# Side-chain swaps in a minibinder against Acetobacter thiamine-phosphate synthase

The target was thiamine-phosphate synthase from Acetobacter.

Target sequence: MSDRVEQASDETTACELYLVTPVVDDGDAFLPVLERALAKLPAAAVRLRLADLPEDRLKRIVTRLRPSVQDRGVALILDSHPSLALSTGCDGVHVDAEDTATARLIVGNDLQLGAFCGTSRDLAMTAGEAGADYVSFGPFTQASEITSDAELVGWWSAVMELPAVAEVTIDAGGDYAAALRPLAKTADFLALGGDEGALSPWSDPAGALAALSGVLTTGL

Starting binder: MRLFSTLDLYRFMRKVGAHKDKEEYKRLKREFKEYIKEIKKEKGGLTKEEAKELFEEFWEEVR

A model of the two together, with the target as the first chain:
């Protein structure tokens, strides 16, 4: 029974956690927040969102935070800023779907390129044709549109080869596992933390981990 | 030196055509993660190059 958690290798073991930061304007201030979250949460990737600052300030933030992400085997994805992602050694960049082709030219073929697609099937297909490595859908709320959200991601999974990220806001006090499980069955990643929700992986990583019980690791 | 993340795995799978059947992709993702589990633990992570080499060995065993 010592590996009962690992025995849950069914339909939920393929879906992984993808964290989205708040808008960061100070790498030193955010660093301890980032490290506490990554110590608790088994993330495959962190998407770093940056305030509107001069490029030298942005470069310092990325450079300050990058080792805490990458040394854990977590991909560092920069929100926008494809040139900066390349020059600072990020693993990838995530851009609006309409900017996918331009971002690919800037970052070359080696960096991961994600595309924001909202709920648009057409944007996602176009982004894939333009060179995205993965697409993101959402942000979704887990309470109000779960059936249509799961249908969108399920459609993508059924007809398209590229991985999908489902970006989700977790409401406090709900049965998050029951609400999010349909998305986890179809998405390759669940993305959390980008907007203020009732439960934030940045302010309450232990609470976020508990909320994901039975969504990312069956048998919890 | 950047370490392997499972975000990289889709590219490995695509290179050999293993991404095309979604149920096979999900199964292979689980199996590869198990395949590298002890080596990754012993080394404290894998570089992207190490993970690529391990994926090639894994693929030769399962294809």
């Amino acid at each position: 029974m010592s590996d009962r958690v690992e025995q849950a290798s069914d339909e939920t073991t393929a879906c992984e956690l993808y964290l989205v930061t708040p808008v960061v304007d100070d790498g030193d201030a955010f660093l301890p927040v980032l490290e506490r979250a990554l110590a608790k949460l088994p993330a495959a990737a962190v998407r770093l969102r940056l305030a509107d600052l001069p490029e030298d300030r942005l470069k310092r933030i990325v450079t300050r935070l990058r080792p805490s992400v990458q040394d854990r085997g977590v991909a560092l994805i920069l929100d926008s800023h494809p040139s900066l992602a390349l020059s600072t050694g990020c693993d990838g960049v995530h851009v609006d779907a309409e900017d996918t082709a331009t971002a690919r030219l800037i970052v070359g073929n080696d960096l991961q390129l994600g595309a924001f697609c909202g709920t648009s099937r057409d944007l996602a297909m176009t982004a894939g044709e333009a060179g995205a490595d993965y697409v993101s859908f959402g942000p979704f709320t887990q309470a109000s549109e779960i059936t249509s959200d799961a249908e969108l991601v399920g459609w993508w999974s059924a007809v398209m080869e590229l991985p999908a990220v489902a970006e989700v806001t977790i409401d406090a006090g709900g049965d998050y596992a029951a609400a999010l499980r349909p998305l986890a069955k179809t998405a390759d990643f669940l993305a959390l933390g980008g907007d203020e929700g009732a439960l934030s992986p940045w302010s309450d990583p232990a609470g976020a981990l508990a909320a994901l019980s039975g969504v990312l690791t069956t048998g919890l | 030196m950047r370490l392997f993340s499972t975000l990289d795995l889709y590219r490995f799978m695509r290179k050999v055509g293993a991404h095309k059947d979604k149920e096979e992709y999900k199964r292979l993702k689980r199996e590869f993660k198990e395949y590298i589990k002890e080596i990754k633990k012993e080394k404290g992570g894998l570089t992207k190059e190490e993970a690529k080499e391990l994926f090639e060995e894994f693929w030769e065993e399962v294809r």

All structures and outcomes here are model predictions, and experiments might show something different.

## K22L

Swapping K22, in the binder's second helix, for leucine made the modelled interaction far weaker. The lysine had hydrogen-bonded to the backbone of target S157 and M160 and rested against E161, whereas the variant could not be placed reliably. Leucine has no side-chain donor, so the starting design may have depended on those bonds to hold its position. It remained the parent, the best design so far.

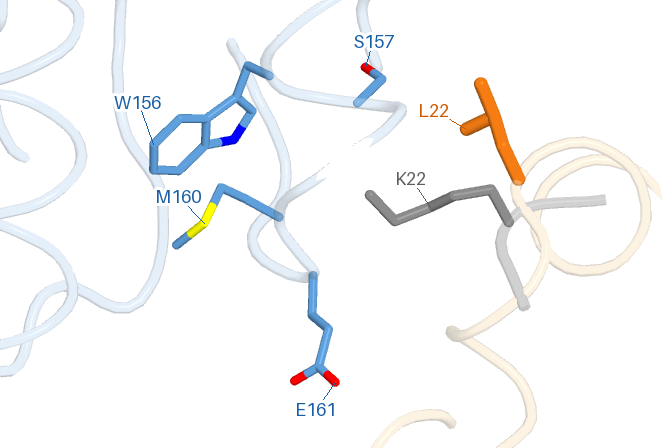
K22L near target S157, M160 and E161, with the old side chain in gray, the new one in orange and target residues in blue. The close-ups each come from a single predicted structure, whose polar contacts are dashed; only those that persist from model to model count as bonds in the text.

## T6R

With T6R in the first helix, the variant ranked far lower and was dropped. The threonine had hydrogen-bonded to target E16, and with arginine the model found no dependable binding arrangement. Arginine can pair with glutamate, but it is much longer than threonine and may have had no room here.

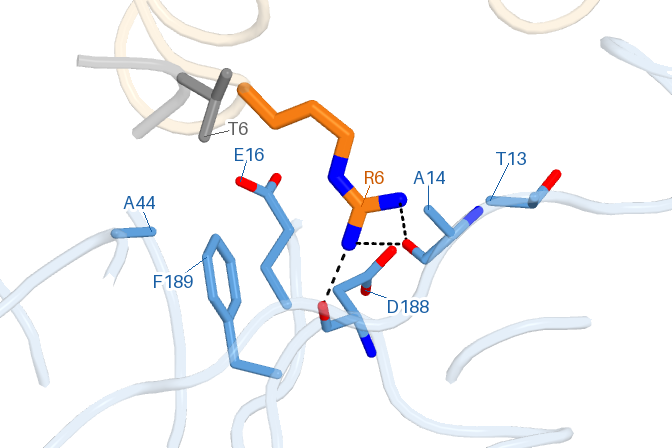
T6R with target E16, A44, D188 and F189.

## K29R

K29R, in the second helix, strengthened the modelled interaction and became the parent. Lysine had only grazed target D188. Arginine formed salt bridges with both E16 and D188 and hydrogen-bonded to the D188 backbone, probably because its broad guanidinium group can serve several acceptors at once. The binder also shifted, bringing its R2 against target G89 and its K22 against target S157, which may have contributed.

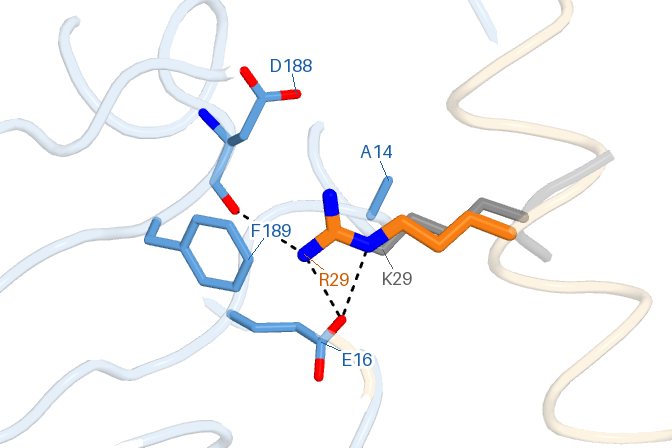
K29R with target E16, D188 and F189.

## K48V

The K48V variant, altered in the third helix, ranked higher and was carried forward. It gave up a salt bridge to target D91, and the valine made no lasting contact of its own. Meanwhile binder R2 left target G89 and hydrogen-bonded to the backbone of target D110. The lysine's bridge was evidently dispensable, and the gain may have come indirectly through R2.

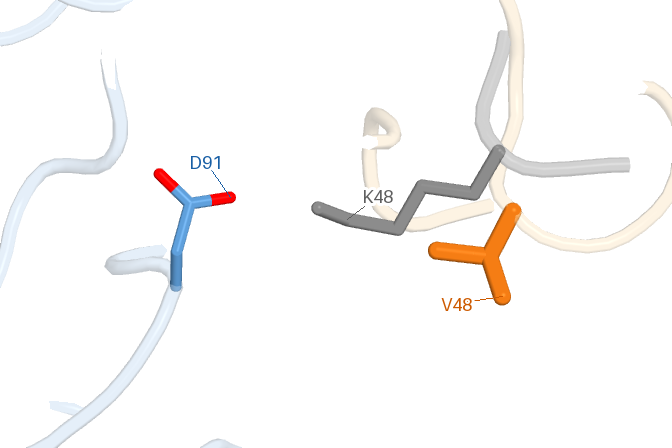
K48V beside target D91.

## F4V and S5T

Together, F4V and S5T in the N-terminal loop gave a stronger modelled interaction, and both entered the parent. F4 had brushed target G73, while valine had no regular partner. Threonine lay against target A75 as serine had, and binder R2 gained a salt bridge to target D91. Two β-branched residues may have steadied the loop, but neither swap was tested alone, so neither can take the credit.

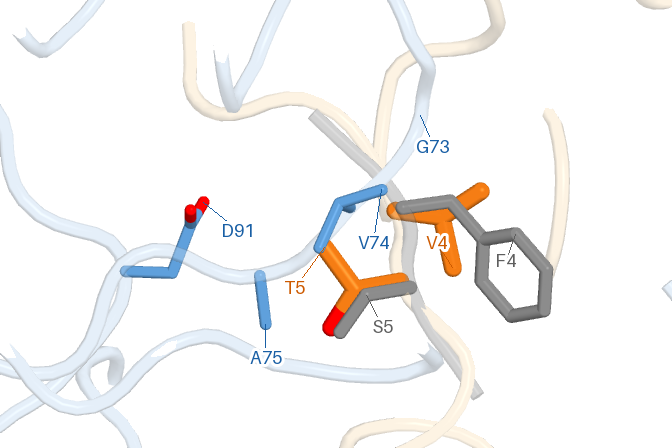
F4V and S5T with target G73, V74, A75 and D91.

## R11K

R11K, in the first helix, ranked far below the parent and was set aside. Arginine had hydrogen-bonded to the backbone of target N109, D110 and L111 and formed a salt bridge with D133, despite the like charge of target R104 nearby. Lysine kept the bridge and the N109 bond but missed D110 and L111, and binder K22 lost a bond to the target E161 backbone. Positive charge was preserved, so the incomplete hold on that target loop was the likelier cause.

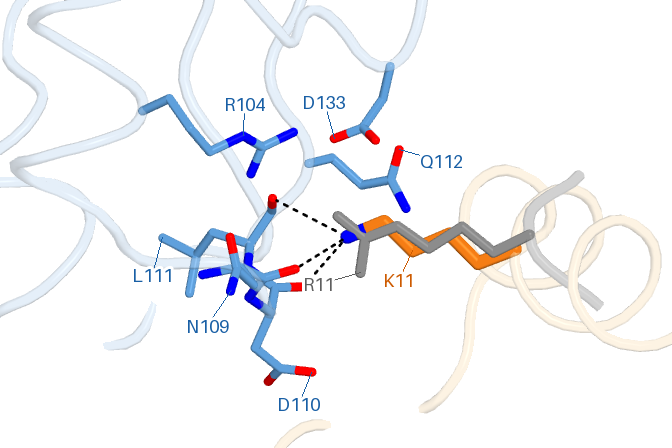
R11K with target R104, N109, D110, L111 and D133.

## R2K

The modelled interaction became much weaker with R2K, and the parent kept its arginine. From the N-terminal loop, R2 had formed salt bridges with target D91 and D110 and bonded to the D110 backbone. Lysine reached only the backbone of target C90. The binder moved, and its D8 lost a hydrogen bond to target Q112. New packing of binder L3 on target D71 and G73, and of binder T5 on target V74, did not compensate. Arginine's wider head probably suited this acidic patch better.

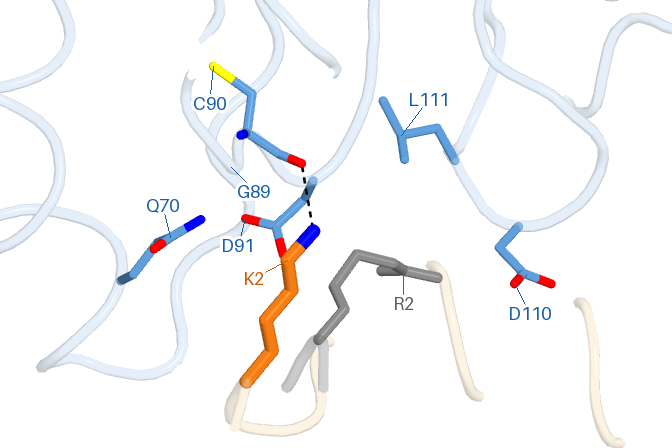
R2K with target C90, D91 and D110.

## D8Y

D8Y, in the first helix, fell far down the ranking and was not kept. Aspartate had hydrogen-bonded to target Q112, and the tyrosine variant had no trustworthy placement on the target. Losing that short polar link or adding a bulky ring could each have been responsible.

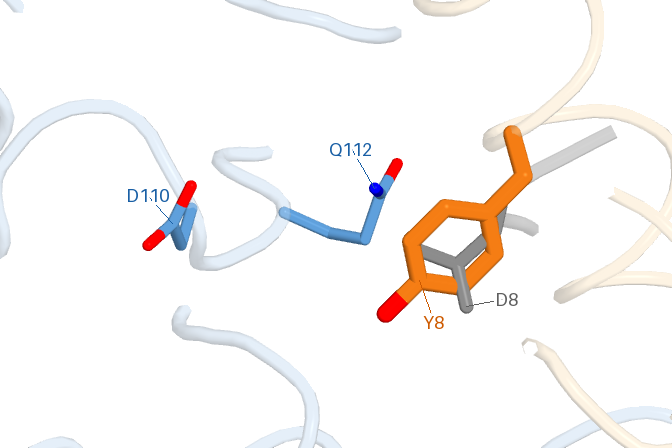
D8Y with target D110 and Q112.

## K20Y

K20Y, in the loop between the first two helices, ranked higher and became the parent. The salt bridge from K20 to target E161 disappeared, and tyrosine found no persistent partner. Instead the binder settled differently: its L3 packed against target D71 and G73, and its T6 regained the hydrogen bond to target E16. Binder R2 let go of target D110, and binder L7 left target A75. The benefit seemed to come from this repositioning, though the contacts did not show why tyrosine caused it.

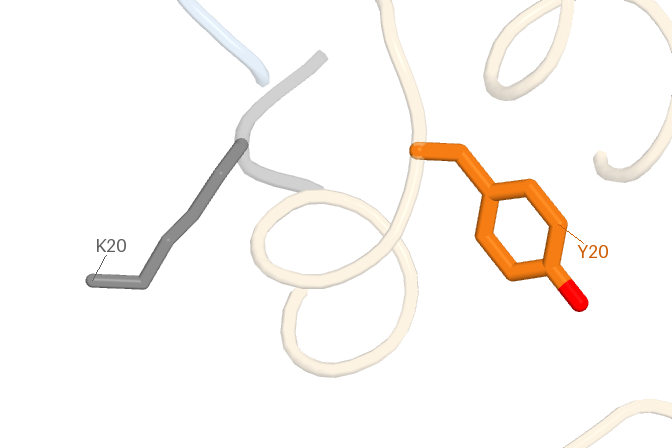
K20Y, with the old binder laid onto the new pose and no target residue near enough to draw.

## K22L in the K20Y parent

On this parent, K22L left the modelled interaction about the same and was not adopted. K22 now lay along target A158, V159, M160 and E161, with a salt bridge to E161. Leucine preserved the packing without the bridge. Binder R29 gained a bond to the target E161 backbone, while binder Y25 lost one there and binder R14 lost its bond to the target A132 backbone.

The contrast with the first K22L variant suggested that the residue's job had changed. It had then been donating hydrogen bonds to the backbone of target S157 and M160, but now it mainly supplied packing, which leucine could match.

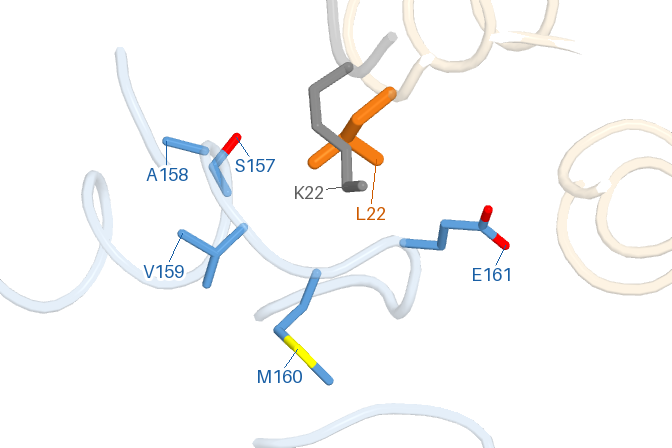
K22L along target A158, V159, M160 and E161.

## R11K in the K20Y parent

R11K ranked about level with this parent, which stayed in place. This time lysine reproduced arginine's contacts, including the backbone bonds to target N109, D110 and L111 and the bridge to D133. Elsewhere, binder R30 gained a salt bridge to target D10, binder D8 came near the like charge of target D91, and binder Y25 lost its bond to the target E161 backbone. Read together, the two R11K variants suggested that engaging the whole loop mattered more than which basic residue did it.

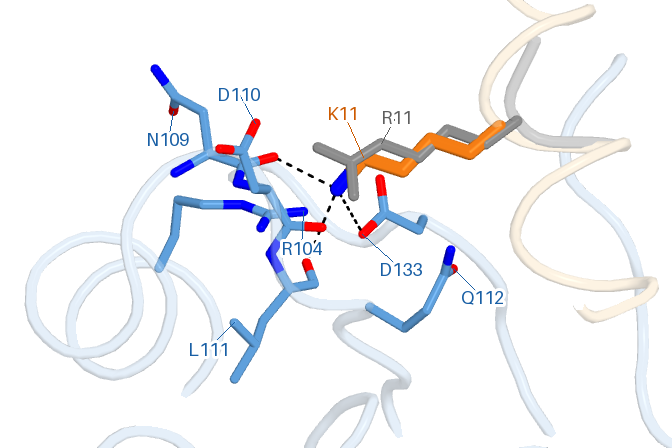
R11K in the later parent, with target N109, D110, L111 and D133.

## T6Y

A weaker modelled interaction followed T6Y, so threonine stayed. T6 had packed against target E16 and F189 while hydrogen-bonding to E16. Tyrosine kept the packing and extended it to target A44, but lost the bond. Binder R29 and R30 picked up contacts with target E161 and T13, respectively, and binder K22 slipped off target A158. As with arginine, a larger residue seemed a poor substitute for a small hydroxyl placed right beside the glutamate.

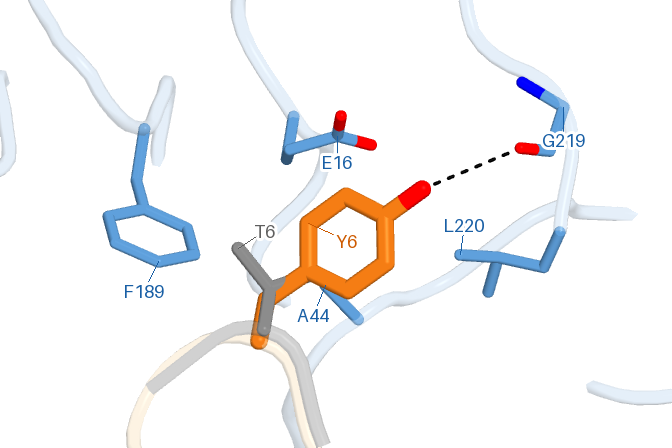
T6Y with target E16, A44 and F189.

## A18L

A18L, in the first helix, ranked much lower and was discarded. Alanine had made only glancing contact with target E161, and leucine did not engage the target consistently. The binder nonetheless shifted: its L3 came away from target D71 and G73, and its L7 lost a backbone hydrogen bond to target Q112. Binder R2 made new contacts with target D91 and D110, without rescuing the variant. The extra bulk may have disturbed the binder's own packing and thus its fit.

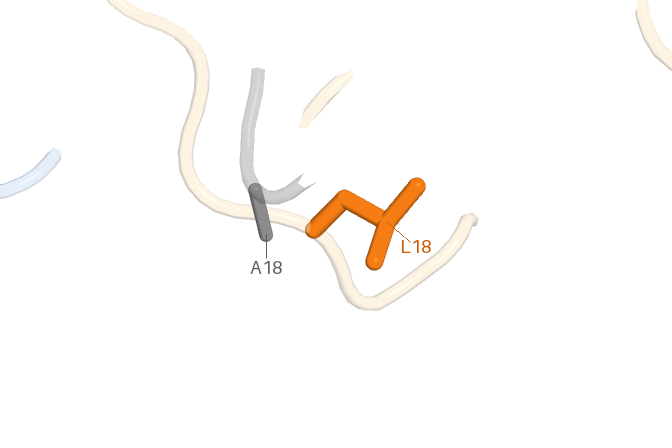
A18L, with the old binder laid onto the new pose and no target residue within drawing range.

## Y35I

Y35I made no appreciable difference to the modelled interaction, and the parent was retained. Neither residue at this second-helix position had a stable contact with the target, which probably explains the tolerance.

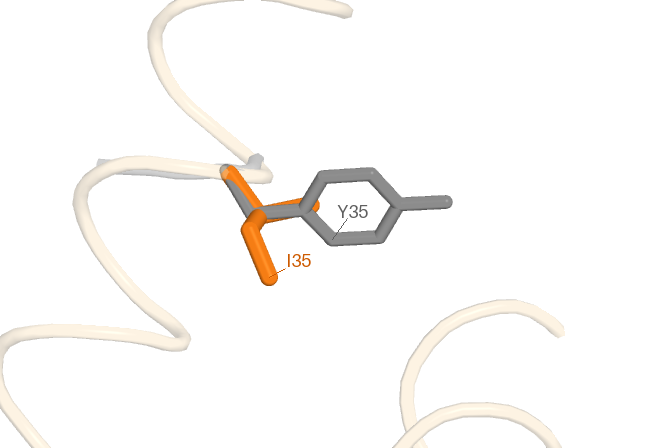
Y35I, with no target residue close enough to show.

## T6F and K40Y

The variant combining T6F and K40Y ranked lower, and neither swap was kept. Phenylalanine spread across target E16, A44, F189, G219 and L220 but could not hydrogen-bond to E16. In the second helix, Y40 still touched target L220 but lacked lysine's bond to its backbone. Binder R14 also lost its bond to the target A132 backbone. The result agreed with the other large residues at position 6, although the two swaps' effects could not be separated.

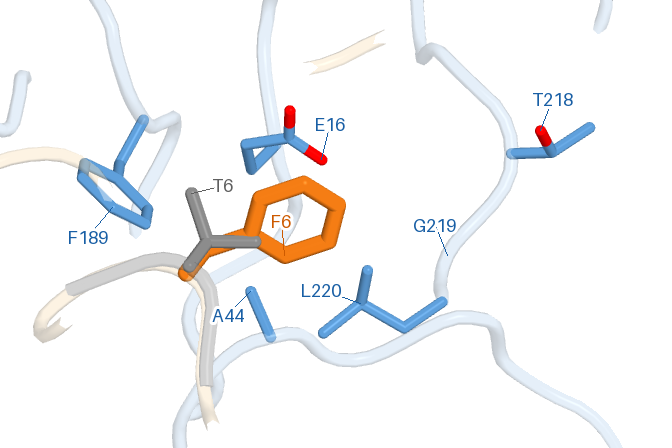
T6F with target E16, A44, F189, G219 and L220.

## L7Y and Y10R

L7Y with Y10R, both in the first helix, left the modelled interaction far weaker and was rejected. L7 had nestled among target I77, Q112, Y134 and F189, with a backbone hydrogen bond to Q112, and Y10 had rested on target P163 and F189. The variant yielded no credible complex. Crowding at position 7 or a charge against the nonpolar surface at position 10 could account for this, and neither was isolated.

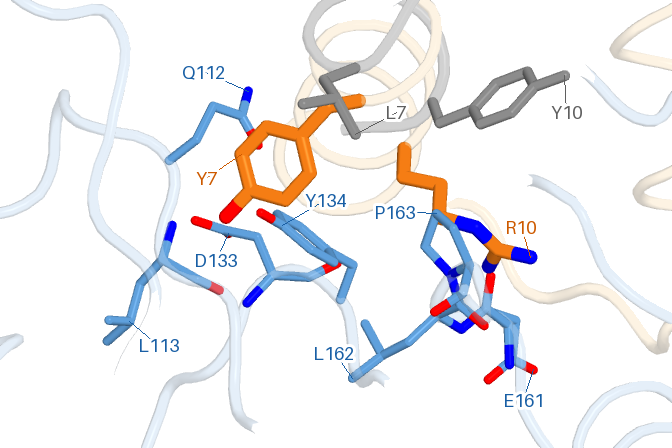
L7Y and Y10R laid onto the parent's pose, with target Q112, Y134, L162 and P163.

## The final design

The best design carried F4V, S5T, K20Y, K29R and K48V. It ranked far above the start, and its interface was predicted with confidence.

Final binder: MRLVTTLDLYRFMRKVGAHYDKEEYKRLRREFKEYIKEIKKEKGGLTVEEAKELFEEFWEEVR

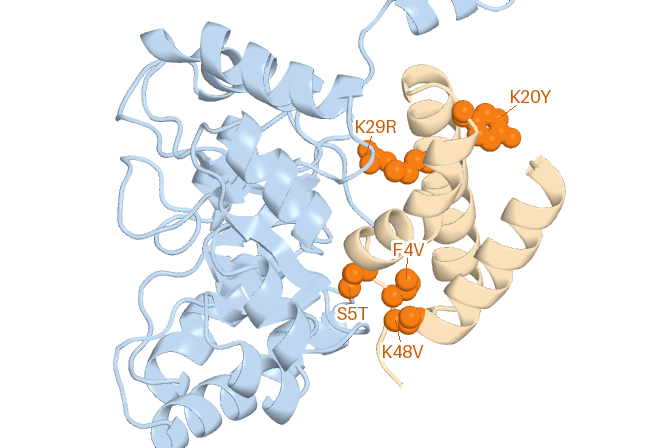
The whole final complex, with the target in pale blue, the binder in pale orange and side chains that differ from the start as orange spheres.

## What the predictions favor against this target

The predictions favored a first helix with a nonpolar core and precise polar contacts around it. Binder L7 and Y10 covered target I77, Y134, P163 and F189. Position 6 did best as a small hydrogen-bonding residue facing target E16, and position 8 as aspartate beside target Q112. Position 11 needed a basic side chain reaching both target D133 and the N109–L111 backbone, which arginine did in both parents where it was swapped.

Arginine was preferred to lysine at binder position 2, beside target D91, and at position 29, beside target D188. Position 22 followed target A158–E161, where leucine sufficed only once the role was mainly packing. Binder K33, K37 and K40 lined the target's C-terminal end around L220, though none was tested alone.

The swaps to avoid were large residues at binder positions 6, 8 and 18, and L7Y combined with Y10R. Extra packing did not make up for the lost hydrogen bond at position 6, yet the salt bridges from K20 and K48 were expendable. A contact's predicted value depended on how the whole binder sat, so a swap is worth reassessing whenever the parent shifts.